User: The target is guanine deaminase from Pseudomonadota.

Target sequence: MYQETFMKRALALSAKALETPGTEPFGAVVVKDGWVVGEGLNHSVANFDPTSHGEVEAIRDACRRLRSVDLAGCDLYTSCEPCALCVAAMRIVGIRELFYAASMEQAGQAFDGLPAAARHPIDVDDLRAEAGAPLALRKMPAQQHLADKATEVLAAWAAPRKR

Starting nanobody, numbered sequentially along the chain: QVQLVESGGGLVQAGGSLRLSCAASGLTFDNYVLGWFRQAPGKEREFVAAIFTETDAIYADSVKGRFTISRDNSKNTQYLQMNSLKPEDTAVYYCAAREIGVPRGGKRKDYWGQGTQVTVSS

Modelled complex:
Amino acid sequence: MYQETFMKRALALSAKALETPGTEPFGAVVVKDGWVVGEGLNHSVANFDPTSHGEVEAIRDACRRLRSVDLAGCDLYTSCEPCALCVAAMRIVGIRELFYAASMEQAGQAFDGLPAAARHPIDVDDLRAEAGAPLALRKMPAQQHLADKATEVLAAWAAPRKR
Amino acid sequence: QVQLVESGGGLVQAGGSLRLSCAASGLTFDNYVLGWFRQAPGKEREFVAAIFTETDAIYADSVKGRFTISRDNSKNTQYLQMNSLKPEDTAVYYCAAREIGVPRGGKRKDYWGQGTQVTVSS
């Protein structure tokens, strides 16, 4: 069930970017049954880590604090509609429900006219489409090499874990 | 049988301080997130603070800077130090413990205390 206090918390996190160099105004909070268990703000530039989106940081934070890679039953509150990277992260950890404030379109309008030095735009529709496409249809070419050797490692890792 | 028992509530003047304690029996805190929630009359129970390790805690924005959560695993006790109390802090305070490290698909158990009244007069 949506609770406004947690969205306000995500928005307060996003507002820290107004005063913090190397951050962008994308804040997120992970909540489990009323417990705040994770928080994140986009530190992509500050950390030189393009995956350091607010949602990904909140998920990492929650997983570390709960000592689990499973966030089943957790809800994620984010200040802005997530991109494909963040949606995939949420699906992998089992986030129950996403609550977002600004849409991608609203964020795009707010950033309209920014110079290239201020922010490099991400084509979020293109990213979403490519992530779901078959390998042969993606813009990023892909080639398979050494499949037999890679499969040997996978099997070796799996064998003792099947017993 | 797990039990959580709060103590240390009471009446205090605005600007004053209280220290709440929560003693546990029937569990070891090592595998638990510990926390405090509060419920004012006519309002929903709200998050106050959680402590994940002796050095890793998170607070509601309304209490950050004024409240400090801590834990002493050797005594199976957690604490909430409340400073600079305001009338808005008046509520029943509940301690809680939530199991961590549960395998995927397993159920986490939550334990709650009975609550202790904190009243802050203006």

Expert: Every structure here, and every gain, loss or unchanged result, is a computational estimate rather than a measurement.

User: Is binding lower or higher after the binder replacements Asn31Met, Phe52Leu and Ala97Ser?

Expert: Lower, by prediction, so the starting design remains the template. Phe52 in CDR2 rests against the target's Val37 and Arg65, while Asn31 only grazes its Arg67 and Ala97 has no steady contact. Losing the aromatic ring may matter, but the variant has no reliable pose, and the three replacements cannot be separated.

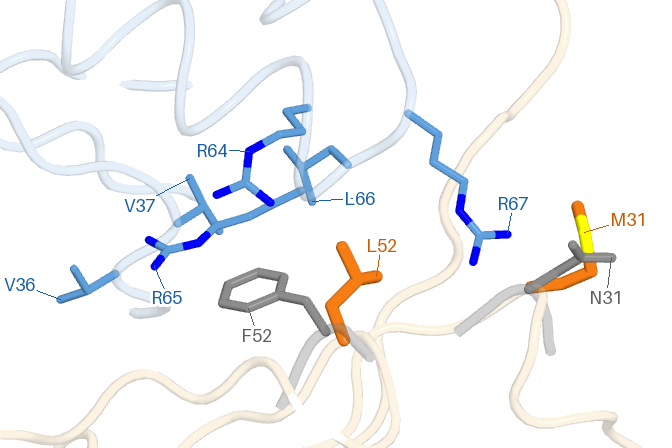
Phe52Leu and Asn31Met overlaid on the template's pose near the target's Val37, Arg65 and Arg67, with old side chains gray, new ones orange and target residues blue. Throughout, dashed lines are the polar contacts of just the one model drawn; the text follows the consensus of the predictions, so the two can differ.

User: Is the variant with Gly35Ser, Phe52Leu and Asp56Glu going to bind worse?

Expert: Yes, it is predicted to, and the template stays. The binder's Gly35 lightly touches the target's Trp35, and Asp56 in CDR2 forms salt bridges with the target's Arg64 and Arg65. Glutamate keeps the charge but reaches farther. No dependable pose emerges; the recurrence of Phe52Leu makes it a suspect, though an unproven one.

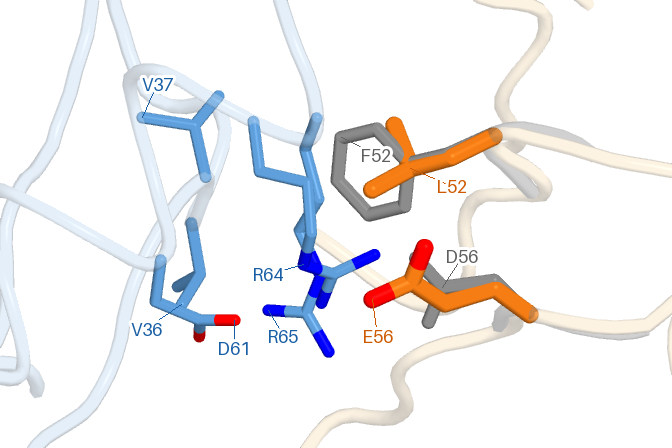
Phe52Leu and Asp56Glu overlaid on the template's pose near the target's Val37, Arg64 and Arg65.

User: Could Ile58Phe, Arg98Leu and Ile100Arg weaken the interaction?

Expert: Yes, the prediction is weaker, so they are not kept. Ile58 in CDR2 lies against the target's Val36, Glu39 and Arg65. In CDR3, Arg98 forms a salt bridge with the target's Asp33, hydrogen-bonds to the Lys32 backbone and leans on Trp35, while Ile100 meets Leu66 and Arg67. Three contact points change at once, and the new pose is too uncertain to interpret.

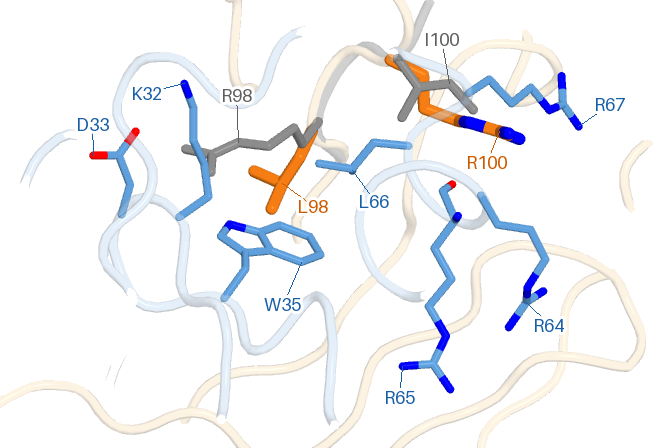
Arg98Leu and Ile100Arg overlaid on the template's pose near the target's Asp33, Trp35, Leu66 and Arg67.

User: Do Asp56Phe, Ala97Leu and Arg98Tyr make the association less stable?

Expert: Yes, the modelled association is less stable, and the template is unchanged. The binder gives up the charges behind the salt bridges of both Asp56 and Arg98, and gains bulk at position 97. Any of these could contribute, as the variant cannot be placed with confidence.

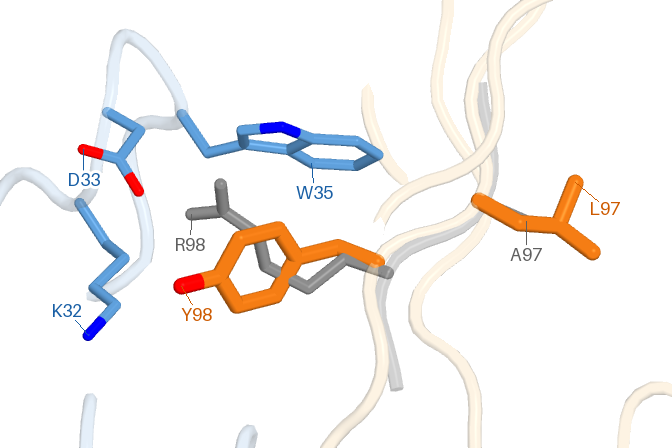
Arg98Tyr and Ala97Leu overlaid on the template's pose near the target's Lys32, Asp33 and Trp35.

User: Is binding lower or higher after Val102Thr?

Expert: Neither; predicted binding is essentially the same, so valine stays. This CDR3 valine has no steady contact, whereas threonine hydrogen-bonds to the target's Ser68. The new bond may do little more than replace bonds to water.

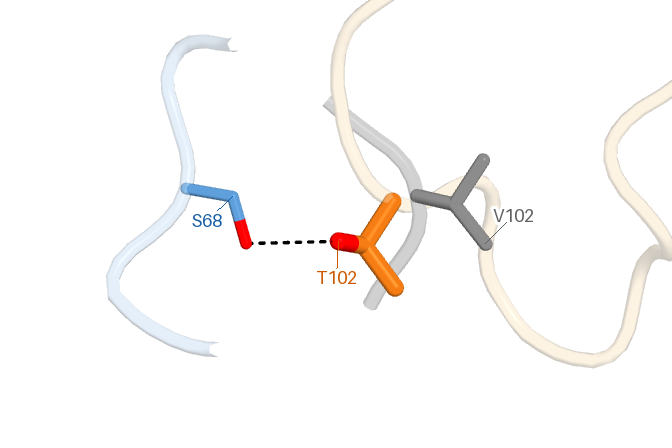
Val102Thr beside the target's Ser68.

User: Is the variant with Ala97Leu, Arg98Ile and Arg104Tyr going to bind worse?

Expert: Yes, worse in the predictions, so it is set aside. Arg104 in CDR3 lies against the target's Asp70, and both it and Arg98 lose their charge. Ala97Leu appears in a second weaker variant, but without a trustworthy pose or a single replacement, the cause is unresolved.

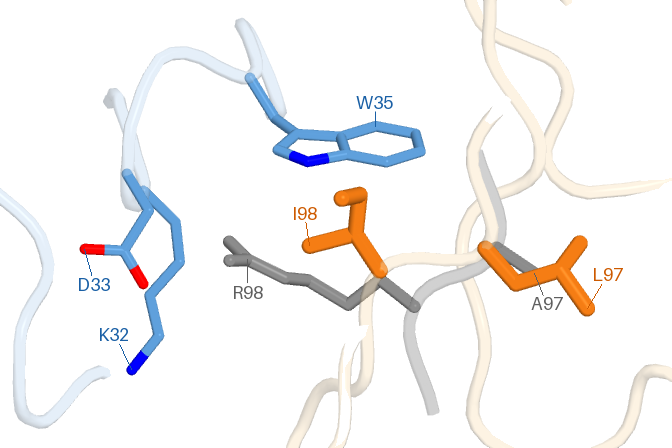
Arg98Ile and Ala97Leu overlaid on the template's pose near the target's Lys32, Asp33 and Trp35.

User: Could Arg98His alone weaken the interaction?

Expert: Unlikely; it is predicted to strengthen it, and this becomes the template. Histidine gives up the salt bridge with the target's Asp33 and the hydrogen bond to the Lys32 backbone, yet still sits against Lys32 and Trp35. Those polar links seem dispensable, and a shorter, mostly uncharged side chain may be more comfortable beside the positive lysine.

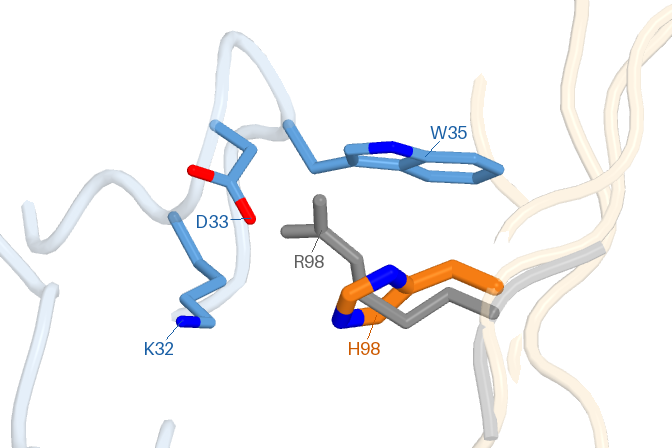
Arg98His beside the target's Lys32, Asp33 and Trp35.

User: Does Ala96Phe make the association less stable?

Expert: Yes, far less stable by computation, so alanine stays. Ala96, at the base of CDR3, sits directly against the target's Trp35. The variant has no convincing pose, which suggests that a phenyl ring takes up room the tryptophan needs.

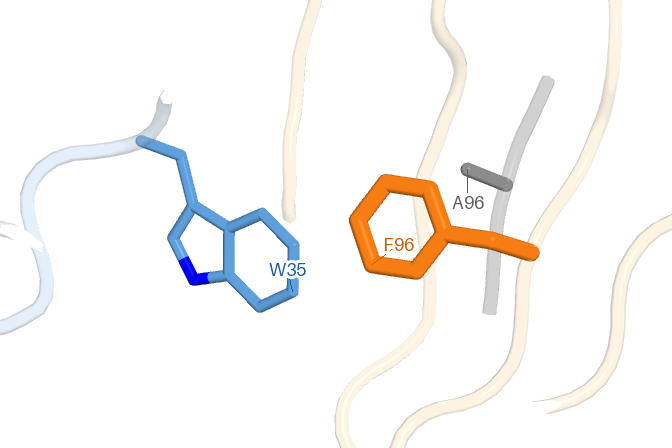
Ala96Phe beside the target's Trp35.

User: Is binding lower or higher after Ile58Asn, His98Leu and Ile100Arg?

Expert: Much higher, as predicted, and all three enter the template. Asn58 trades isoleucine's contacts with the target's Arg9, Val36 and Glu39 for a hydrogen bond to the Val36 backbone. Leu98 keeps the packing against Lys32 and Trp35. Arg100 still lies along Leu66 and Arg67 and adds a hydrogen bond to the Arg65 backbone, despite the like charge of Arg67.

Elsewhere, the binder's Val102 and Gly105 gain backbone hydrogen bonds to the target's Ser68 and Asp70, and Arg108 reaches Leu66, although Phe47 loses touch with Trp35. No one replacement can claim the gain. However, this design differs from the third round's only in having asparagine rather than phenylalanine at 58, so that position appears to suit a small polar residue better than a bulky ring.

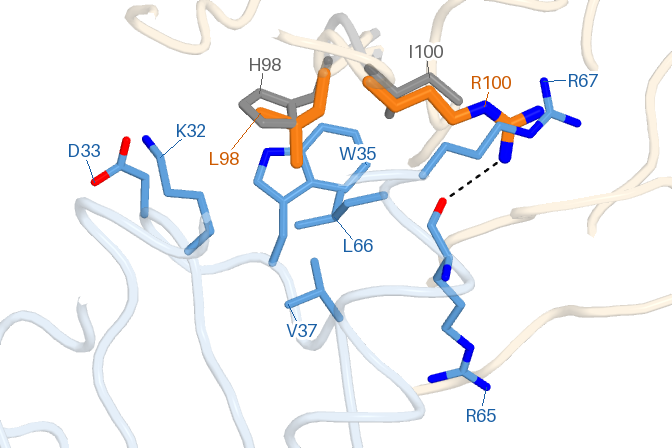
Ile100Arg and His98Leu near the target's Lys32, Trp35, Arg65, Leu66 and Arg67.

User: Is the Asp30Ser variant going to bind worse?

Expert: No, about equally in the model, and Asp30 is retained. Its backbone hydrogen bond to the target's Arg67 fades to a glancing contact with serine, and the binder's Arg100 loses its bond to the Arg65 backbone. Neither bond seems decisive here.

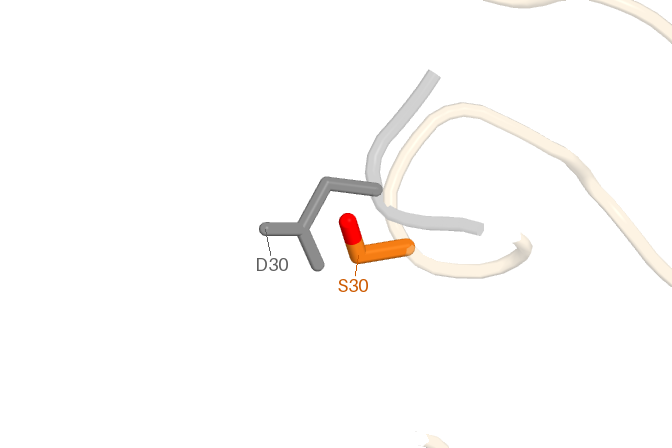
Asp30Ser, with no target residue close enough to be drawn.

User: Could Asp110Thr weaken the interaction?

Expert: Unlikely; it is expected to strengthen it, and it joins the template. Asp110 in CDR3 puts a negative charge near the target's Asp33. Threonine removes that pairing and both hydrogen-bonds to and packs against the target's Trp35. Together these probably outweigh the loss of the bond from the binder's Val102 to Ser68.

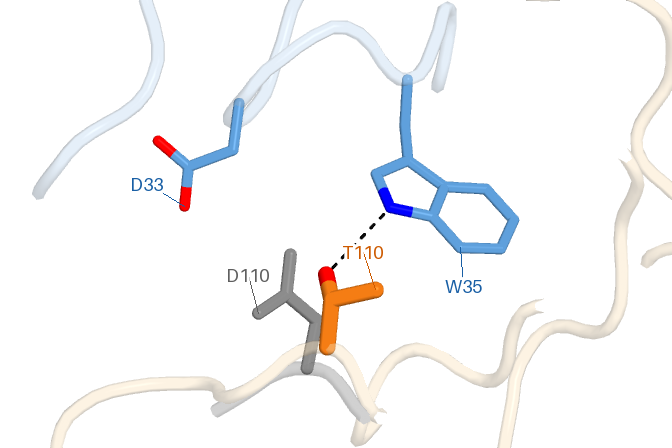
Asp110Thr beside the target's Asp33 and Trp35.

User: Does Leu98Phe make the association less stable?

Expert: Yes, the predicted stability drops sharply, so leucine stays. Phenylalanine keeps the contacts with the target's Lys32 and Trp35 and extends to Leu66, but the binder's Arg108 loses its own contact with Leu66. The larger ring may crowd its neighbours, so touching more of the target need not mean a better fit.

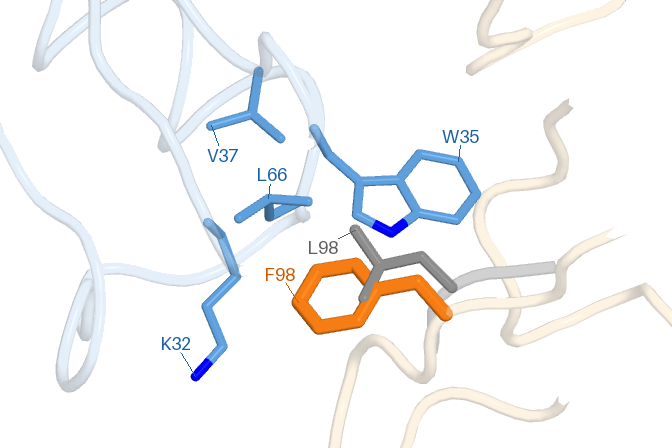
Leu98Phe among the target's Lys32, Trp35, Val37 and Leu66.

User: Is binding lower or higher after Leu34Gln, Leu98Asp and Gly101Pro?

Expert: Far lower in the predictions, and the template stands. Leu34 in CDR1 only brushes the target's Trp35. Aspartate at 98 puts a charge where leucine packs against that ring. Gly101 shares a backbone hydrogen bond with the target's Leu66, which proline, rigid and lacking an amide hydrogen, could disrupt. With no credible pose, these remain possibilities.

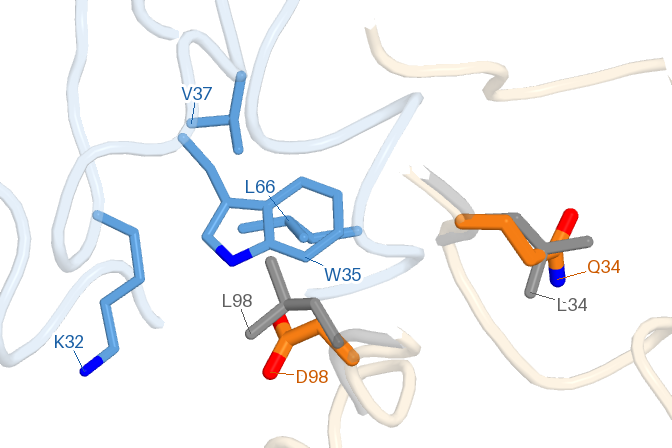
Leu98Asp and Leu34Gln overlaid on the template's pose near the target's Lys32, Trp35 and Leu66.

User: Is the Asn58Arg variant going to bind worse?

Expert: Yes, much worse by prediction, so Asn58 is kept. Asparagine hydrogen-bonds to the backbone of the target's Val36, whereas the arginine variant finds no reliable pose. Arginine is probably too long here, as phenylalanine seems too bulky, and its charge may be unwelcome near the target's Arg9 and Arg65.

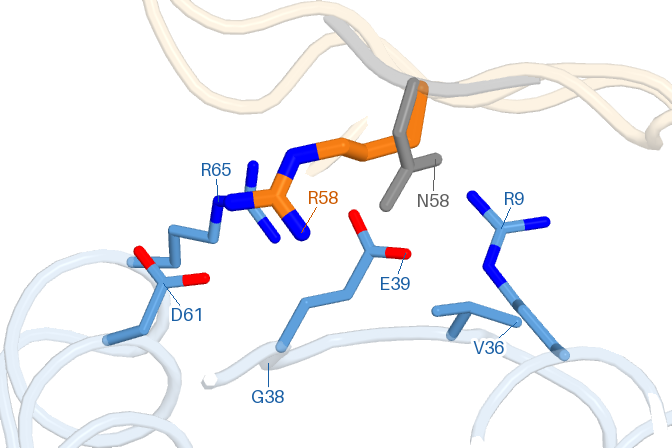
Asn58Arg overlaid on the template's pose near the target's Arg9, Val36, Glu39 and Arg65.

User: Could Gly101Phe weaken the interaction?

Expert: Yes, it is predicted to weaken it greatly, and glycine stays. The backbone hydrogen bond with the target's Leu66 disappears, and phenylalanine only skims Leu66 and Arg67. Glycine probably lets CDR3 bend close enough for the two backbones to pair.

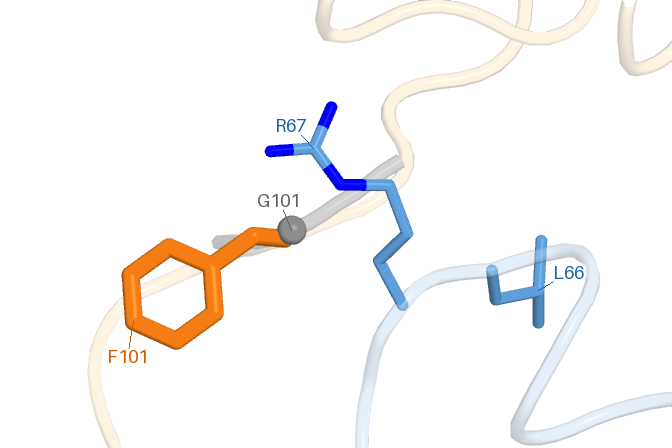
Gly101Phe beside the target's Leu66 and Arg67.

User: Which design is best overall?

Expert: The one carrying Ile58Asn, Arg98Leu, Ile100Arg and Asp110Thr. It has a confidently modelled interface and is predicted to bind far better than the starting design.

Its sequence is: QVQLVESGGGLVQAGGSLRLSCAASGLTFDNYVLGWFRQAPGKEREFVAAIFTETDANYADSVKGRFTISRDNSKNTQYLQMNSLKPEDTAVYYCAALERGVPRGGKRKTYWGQGTQVTVSS

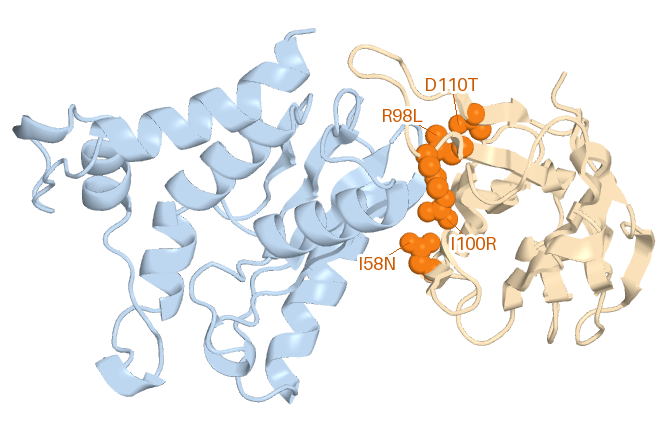
The whole final complex, with the target pale blue, the binder pale orange and side chains that differ from the start as orange spheres.

User: What does this target want from a binder?

Expert: The predictions favor a close fit around the target's Trp35, supplied by the binder's Val33, Phe37, Ala50, Ala96, Leu98 and Thr110. That means a small side chain at 96, a medium-sized uncharged one at 98 and a small, neutral hydrogen-bonding one at 110.

In CDR2, they favor a compact polar residue at 58 to reach the target's Val36 backbone. Phe52 against Val37 and Arg65, and Asp56 paired with Arg65, are reasonable to keep, though neither is replaced alone. Along the target's Arg65 to Asp70, the best design uses the binder's Gly101 for backbone pairing, with Arg100 and Arg108 adding packing and hydrogen bonds. Binder positions 30 and 102 tolerate the modest replacements tried.

The predictions argue against phenylalanine at 58, 96, 98 or 101, arginine at 58, and a negative charge at 110 beside the target's Asp33.